Designing an antibody against a glycogen-binding domain protein

The target is an AMP-activated protein kinase glycogen-binding domain-containing protein from Verrucomicrobiota.

Target sequence: MKWNRLRRKNMKTKGEKVYTSFELKAPSAEEVMVCGDFTEWESKARRLRRLKSGLWKATLKLPRGDHQYRFKVDGMWLNDPSCSGQIDNGLGGLNSIVTVE

Starting antibody Fv, numbered sequentially along each chain: VH: QVQLQQSGPDVVRPGVSVKISCKGSGYTFLSYTMHWVKQSHAKSLEWIGVIFPLVEDPKYNQKFKGKAAITVDKSSSTAYLELARLTSEDSAIYYCASVSQDTGHLYWGQGTSVTVSS VL: DIVLTQSPATLSVTPGDSVSLSCRASQTIRSFLHWYQQKSHESPRLLIKYASTLESGIPSRFSGSGSGTDFTLSINSVETEDFGMYFCQQVRSYPETFGAGTKLELK

In silico complex, binder last:
């Protein structure tokens, strides 16, 4: 049921995109990517920028609605530690979800 | 076969600290989250916090900030809950629970009883 | 914090009865709700994840339904092994929270 959601949900709202910040504290990481429905997963994965504090950030303009994603930290998958909500991805695993309002 | 093995029960005096361990086996430790839950009595389950071992950044229930410290040792696949300055209100059973990010499977440890007695 | 209110507090039944346990959230949690069984002196056991997904190894007499704020755990034809405490947990937002439980007991 919910995995038809990946195909249905990402119709973009015409003309309405909102800046959405993705952050991860990973001071020992060499590379952090965000992969989501909005990046066609790994195909157009977005590289985060590491701040001096060891916090990694990227800001993307996303249409309103729900978006699923995961981080990739030095090649390893990681759900977003900053939020509890996770969704079955239909492949046996879980994706993080962000609601853009 | 996934197992979470917790350290044995503690009986301690008020004012001291205790450190509870939770050793995971039968799974890839870095692909799981580790949660801690307090059960004061049959009807009281409270979420203390979570840690993601890969990045070692714990998140806490505000109620337990300053009381609880969650850490991991990646090399031994062990998570820890440290409780500071114990009072009788800290007497409870403490559970670890892990969730696989790759399968969605959820596992609980057997629980660790902490008794604070004067 | 999101408050989960479980009702009834106690449910007395005879084996073979079908029952429903209620969990109500103080705000929408969509489908981010788990159901657990806990017997005396044991760890919680996951029954239903994400409101309606039956966990592997759990008997099919258990089912979950609901979304938003109102959720139901159903047990079709209660067996003697089913007596114990039942908890709901929301996993929508930190801090994650639990209900106070429903005790299912022999009539």
């Amino acid at each position: 049921m919910k995995w038809n959601r990946l195909r249905r949900k990402n119709m973009k709202t015409k003309g309405e995109k909102v800046y959405t910040s993705f952050e991860l504290k990973a001071p020992s990481a060499e590379e952090v990517m965000v992969c989501g429905d909005f990046t066609e997963w790994e195909s157009k994965a977005r590289r985060l920028r590491r701040l001096k504090s060891g916090l990694w950030k990227a800001t993307l303009k996303l249409p309103r609605g729900d978006h699923q994603y995961r981080f990739k930290v030095d090649g390893m998958w990681l759900n977003d530690p900053s939020c509890s909500g996770q969704i079955d991805n239909g492949l046996g695993g879980l994706n993080s979800i962000v609601t853009v309002e | 076969q996934v197992q979470l093995q917790q350290s044995g029960p503690d009986v301690v005096r008020p004012g001291v600290s205790v450190k509870i361990s939770c050793k995971g086996s039968g799974y890839t430790f870095l692909s799981y989250t580790m949660h801690w839950v307090k059960q004061s009595h049959a009807k009281s389950l409270e979420w203390i916090g979570v840690i993601f071992p890969l990045v070692e950044d714990p998140k806490y229930n505000q109620k337990f900030k300053g009381k609880a410290a969650i850490t991991v040792d990646k090399s031994s696949s062990t998570a820890y809950l440290e409780l500071a300055r114990l009072t009788s209100e800290d007497s409870a059973i403490y559970y670890c629970a892990s969730v696989s990010q790759d399968t969605g499977h959820l596992y609980w440890g057997q629980g660790t009883s902490v008794t604070v007695s004067s | 914090d999101i408050v989960l209110t479980q009702s009834p507090a106690t449910l007395s039944v005879t084996p073979g009865d079908s029952v429903s346990l209620s969990c109500r959230a103080s705000q929408t949690i969509r489908s981010f709700l788990h159901w657990y069984q806990q017997k005396s002196h044991e760890s919680p056991r996951l029954l239903i994840k994400y409101a309606s997904t039956l966990e592997s190894g759990i008997p099919s007499r258990f089912s979950g339904s609901g979304s938003g704020t109102d959720f139901t755990l159903s047990i079709n034809s209660v067996e003697t092994e089913d007596f114990g405490m039942y908890f709901c947990q929301q996993v929508r937002s930190y801090p994650e929270t639990f209900g106070a439980g429903t005790k299912l007991e022999l009539k």

All structures and changes in binding described here are computed predictions, not measurements.

The first mutant carries L:R92→I and L:S93→T (H: and L: mark the heavy and light chains; target residues have no prefix). L:R92 shares a backbone hydrogen bond with G85, and L:S93 grazes S84. Can these substitutions be regarded as beneficial for binding?

Result: No, they are predicted to be inconsequential. Both new residues make only light contact, and the G85 bond disappears at no evident cost. The parent sequence, the best design so far, stays unchanged.

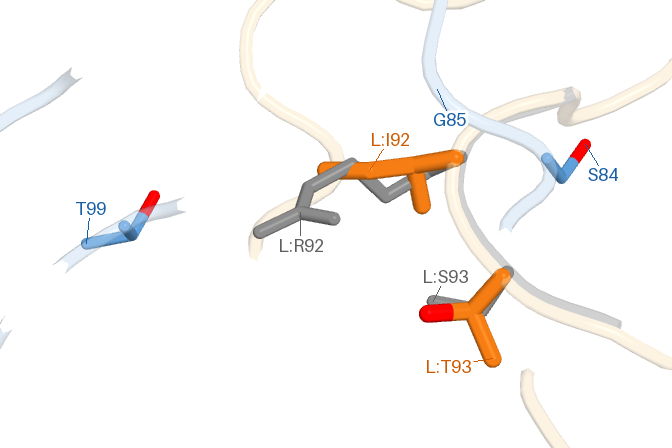
L:R92→I and L:S93→T, with old side chains in gray, new ones in orange, and target residues S84, G85 and T99 in blue. These views use one predicted model apiece and draw its polar contacts as dashes; some don't hold up in repeat predictions, and the text doesn't count them.

L:Y94 lies against S82, C83 and S84 and hydrogen-bonds to the backbone of P81 and C83. Would L:Y94→F tighten or loosen the grip on the target?

Result: Loosen it, the prediction says. Phenylalanine keeps the ring contacts but loses the hydrogen bonds, suggesting that the tyrosine hydroxyl anchors this target loop.

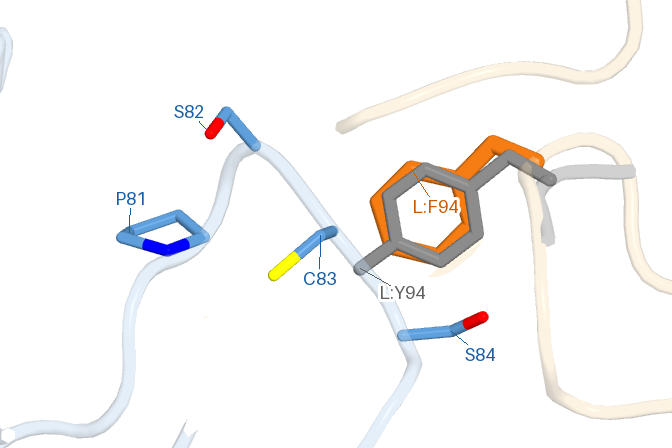
L:Y94→F beside target residues P81 to S84.

H:K59 rests on P81, while L:S93 skims S84. How does H:K59→N with L:S93→N look for binding?

Result: Unremarkable, with predicted binding about the same. Both asparagines only brush the target, and L:F32 loses contact with I87. Neither original side chain seems essential.

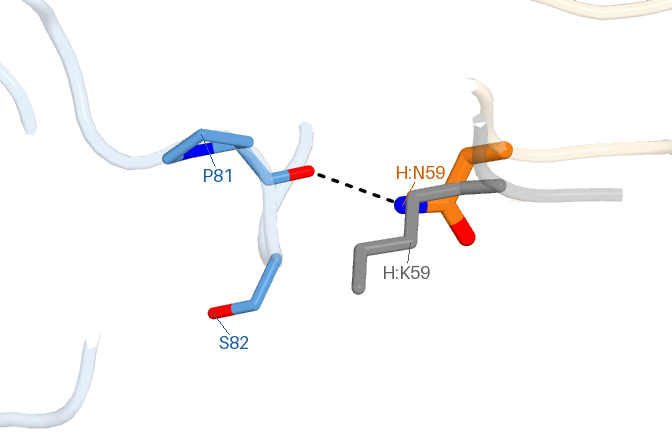
H:K59→N beside target residues P81 and S82.

H:T103 bonds backbone to backbone with G92, and L:Y94 holds the P81 to S84 loop. Can H:T103→L with L:Y94→W be considered beneficial?

Result: No, the pair is predicted to be strongly detrimental. The G92 bond survives. Tryptophan covers the loop and bonds to S84 through its backbone, but the tyrosine's hydrogen bonds vanish, as does the bond from L:E96 to S84. The larger ring may fit poorly, though the leucine could contribute.

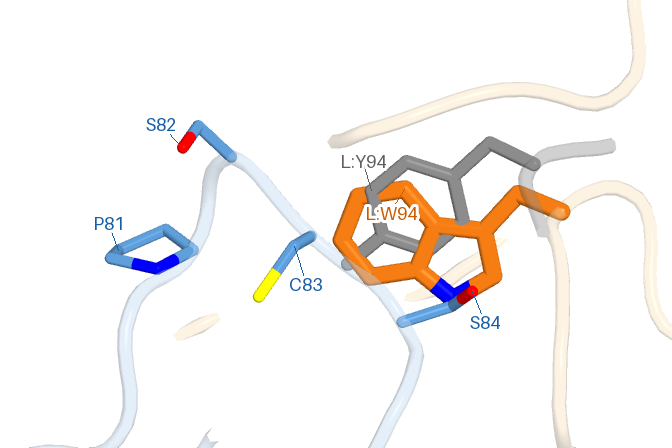
L:Y94→W beside target residues P81 to S84.

H:F52 sits against L78, D80 and P81, and H:L54 against M76 and L78. Would H:F52→V with H:L54→P tighten or loosen the grip?

Result: Loosen it greatly, as modelled. Proline keeps the leucine's partners, but valine reaches only P81, and H:V55 slips off L78. Poorer coverage of this hydrophobic patch is a plausible cause, as is proline's constraint on the backbone.

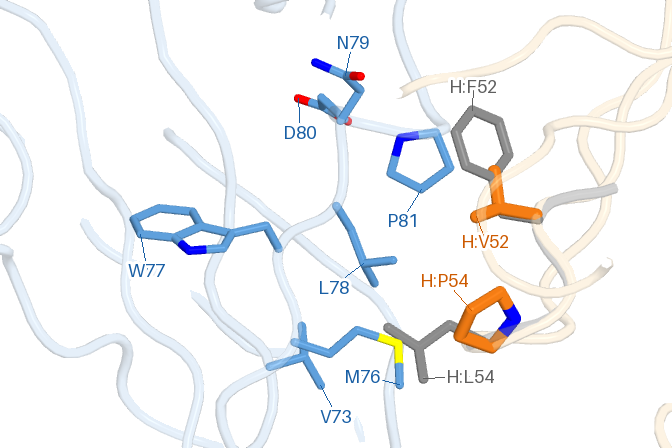
H:F52→V and H:L54→P near target residues M76, L78, D80 and P81.

The next mutant combines H:F52→I and L:Y94→W, replacing the rings that meet L78 and the P81 to S84 loop. How does it look for binding?

Result: Poor; predicted binding deteriorates sharply. No reliable bound structure emerges, so contacts cannot explain the loss.

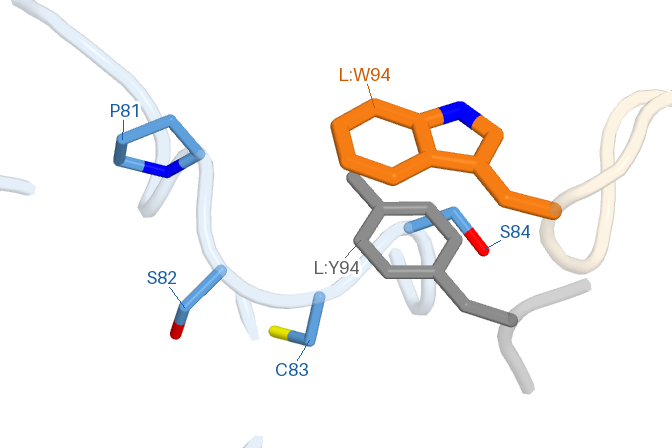
The L:Y94→W substitution, with target residues P81 to S84.

H:L54 touches M76 and L78, and H:K59 touches P81. Can H:L54→I with H:K59→M be regarded as beneficial?

Result: No, it is computed to be highly detrimental. Isoleucine adds V73, but methionine hardly reaches P81. H:V55 loses L78, and L:E96 loses its hydrogen bond to S84. These knock-on shifts may outweigh new backbone bonds to S84, but neither substitution can be singled out.

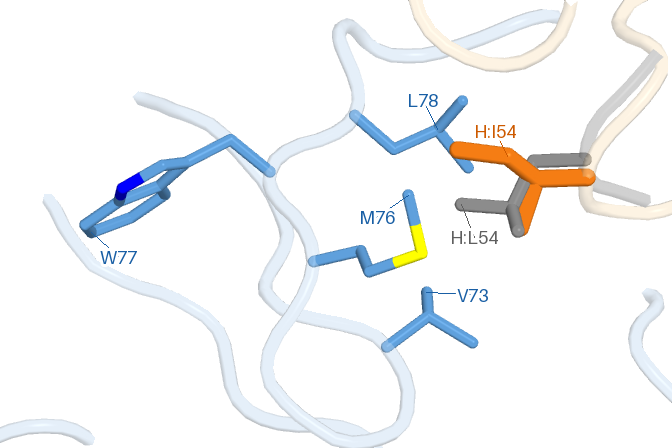
H:L54→I among target residues V73, M76, W77 and L78.

L:Y50 leans on Q86 and L94, and L:R92 has its backbone bond to G85. Would L:Y50→W with L:R92→W tighten or loosen the grip?

Result: Tighten it, by prediction, and both substitutions enter the parent sequence. L:W50 hydrogen-bonds to the Q86 backbone and lies against D88 and L94, while L:W92 only skims S84, G85 and T99. The broad indole ring and its hydrogen-bond donor at L:W50 may explain the gain, although neither change is tested alone.

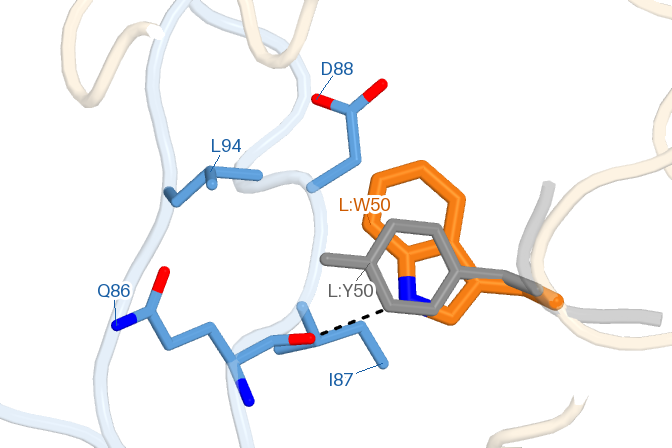
L:Y50→W beside target residues Q86, I87, D88 and L94.

H:D57 contacts K25, and L:Y94 still holds its loop. How does H:D57→E with L:Y94→D look for binding?

Result: Poor; modelled binding falls steeply. Glutamate keeps the K25 contact. Aspartate bonds to S84 but gives up the tyrosine's ring contacts and its bonds to the target backbone, probably the costlier change.

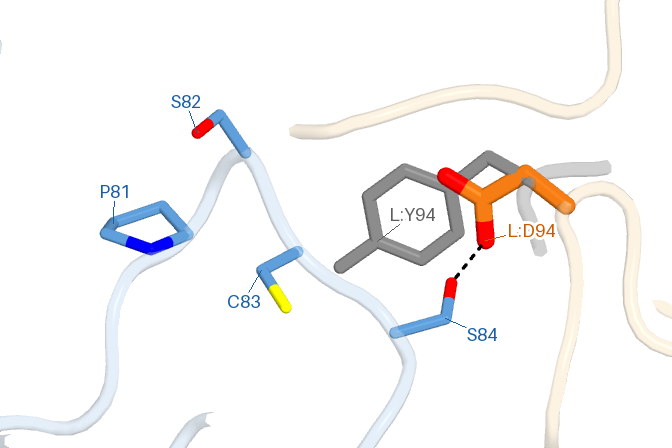
L:Y94→D beside target residues P81 to S84.

H:V55 nestles against L78. Can H:V55→F be regarded as beneficial for engaging the target?

Result: No, it is predicted to be severely detrimental. The ring reaches L24, A26, V73, L78 and P81, yet H:F52 loses L78, H:L54 loses M76, and H:Q101 loses its backbone bond to L94. The bulkier residue seems to win its contacts by displacing its neighbors.

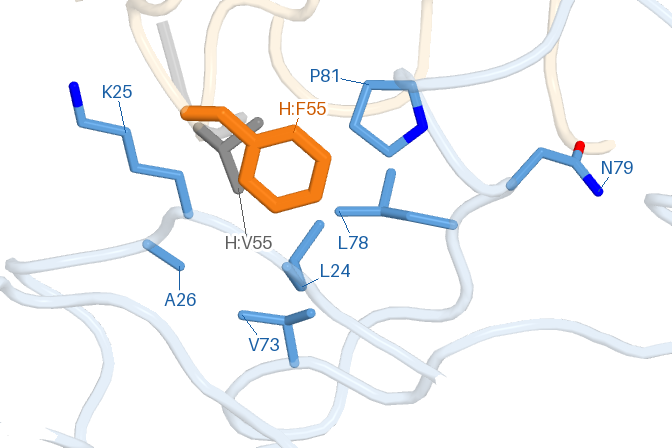
H:V55→F among target residues L24, A26, V73, L78 and P81.

Another mutant pairs H:V55→I, at the L78 contact, with L:Y94→F, at the P81 to S84 loop. Would it tighten or loosen the grip?

Result: Loosen it considerably, in the prediction. Isoleucine keeps L78, and phenylalanine again lacks the hydroxyl's bonds. The drop exceeds that of L:Y94→F alone, hinting that even isoleucine is too large here, though the parent sequence has changed in between.

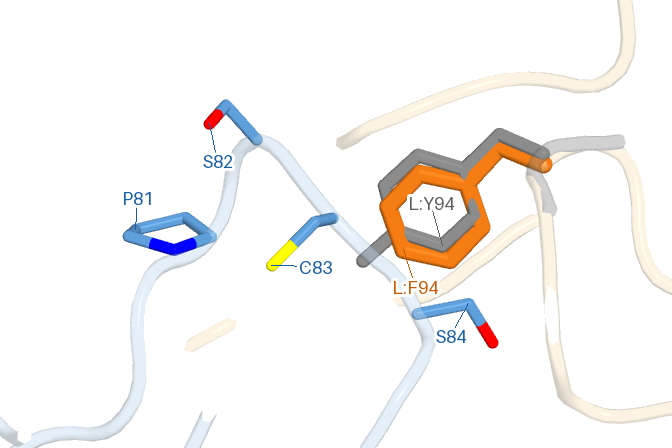
The L:Y94→F substitution, with target residues P81 to S84.

H:S100 lightly touches the target's L94, while L:Y94 lies along S82 to S84. How does H:S100→Q with L:Y94→L look for binding?

Result: Poor; expected binding weakens. Glutamine finds no lasting partner, and H:D102 loses its backbone bond to G93. Leucine meets S82 and S84 without hydrogen bonding, again suggesting that nonpolar contact alone cannot replace the tyrosine.

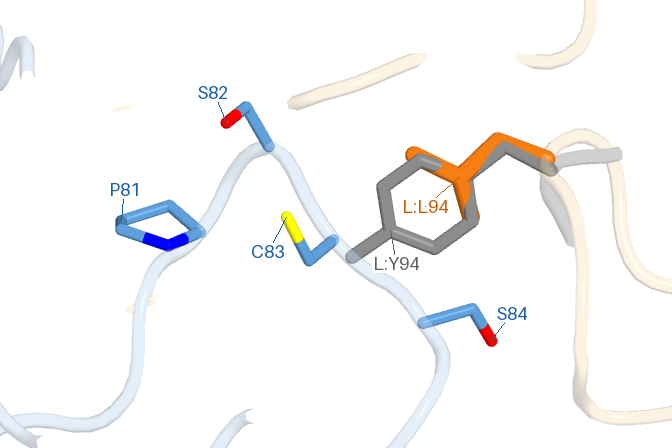
L:Y94→L beside target residues P81 to S84.

L:F32 covers G85, Q86, I87 and I97, and the backbone of L:V91 bonds to S84. Can L:F32→N with L:V91→T be considered beneficial?

Result: Yes, it is predicted to be beneficial, and both join the parent sequence. Threonine keeps the S84 bond. Asparagine takes over the bond to the Q86 backbone from L:W50, which now rests on Q86, while L:W92 settles against G85. A smaller polar neighbor may let the tryptophans seat better, though threonine may also help.

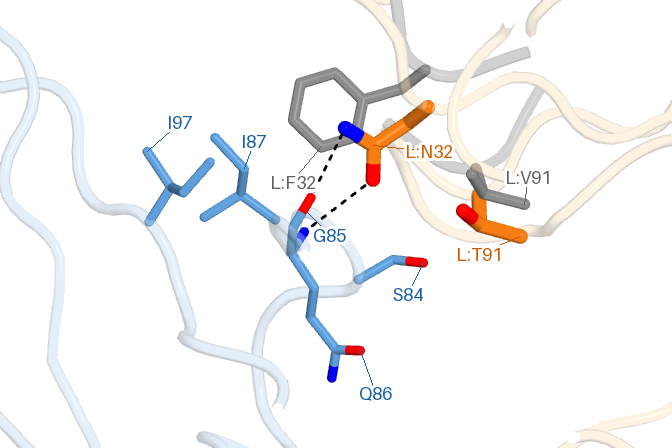
L:F32→N and L:V91→T near target residues S84 to I87 and I97.

H:Q101 contacts L78 and N79, hydrogen-bonds to the N79 backbone, and uses its own backbone to bond with R70 and L94. Would H:Q101→N tighten or loosen the grip?

Result: Neither, likely; computed binding is about the same, and glutamine stays. Asparagine retains only the R70 bond, while H:L54 picks up V73. The contacts do not explain why the losses cost so little.

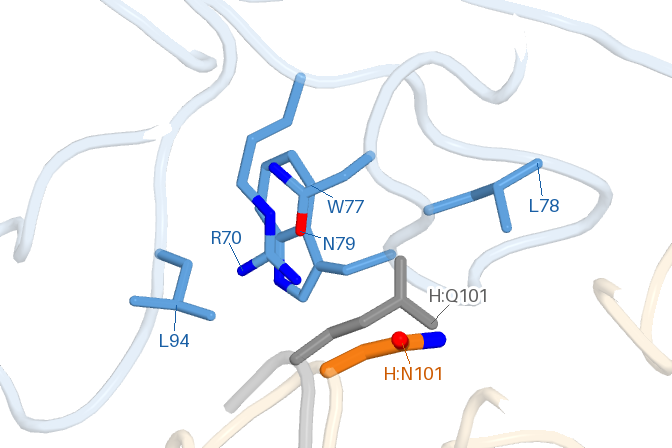
H:Q101→N among target residues R70, L78, N79 and L94.

In the current parent sequence, H:D57 makes only glancing contact with K25 and P81. How does H:D57→L look for binding?

Result: Promising: predicted binding improves, and the substitution is kept. Leucine sits against P81, whose nonpolar ring probably suits it better than a charged side chain with no firm partner.

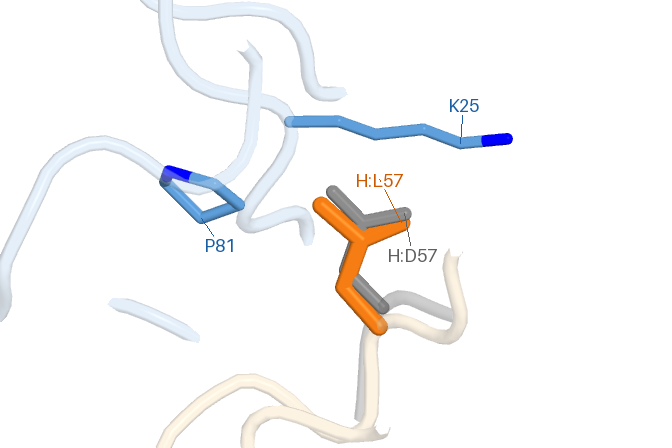
H:D57→L beside target residues K25 and P81.

The best design carries H:D57→L, L:F32→N, L:Y50→W, L:V91→T and L:R92→W. Its interface is modelled with confidence, and its predicted binding is far better than the starting antibody's.

Final sequence: VH: QVQLQQSGPDVVRPGVSVKISCKGSGYTFLSYTMHWVKQSHAKSLEWIGVIFPLVELPKYNQKFKGKAAITVDKSSSTAYLELARLTSEDSAIYYCASVSQDTGHLYWGQGTSVTVSS VL: DIVLTQSPATLSVTPGDSVSLSCRASQTIRSNLHWYQQKSHESPRLLIKWASTLESGIPSRFSGSGSGTDFTLSINSVETEDFGMYFCQQTWSYPETFGAGTKLELK

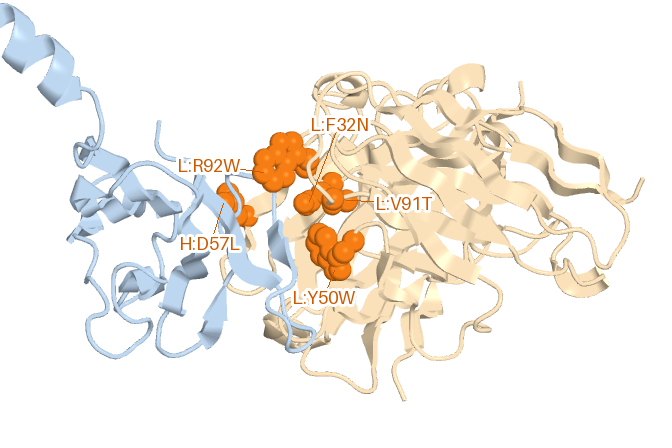
The final complex, with the target in pale blue, the antibody in pale orange, and side chains that differ from the start as orange spheres.

The predictions favor a binder that meets M76, L78 and P81 with closely fitted nonpolar side chains: aromatic H:F52, aliphatic H:L54 and H:L57, and small H:V55. Along the P81 to S84 loop they favor L:Y94, with both ring and hydroxyl, accompanied by hydrogen bonds to S84 from L:E96 and the L:T91 backbone. Around G85, Q86 and L94 they favor small, polar L:N32 alongside the broad rings of L:W50 and L:W92, though each arrives as part of a pair. Salt bridges from H:D102 to R70 and from L:R30 to D66 complete the modelled interface but are untested.

The clearest things to avoid are replacing L:Y94 and adding bulk at H:V55. Every mutant that alters H:F52 or H:L54 is also predicted to bind far worse, always with a second substitution present, so both are best left in place.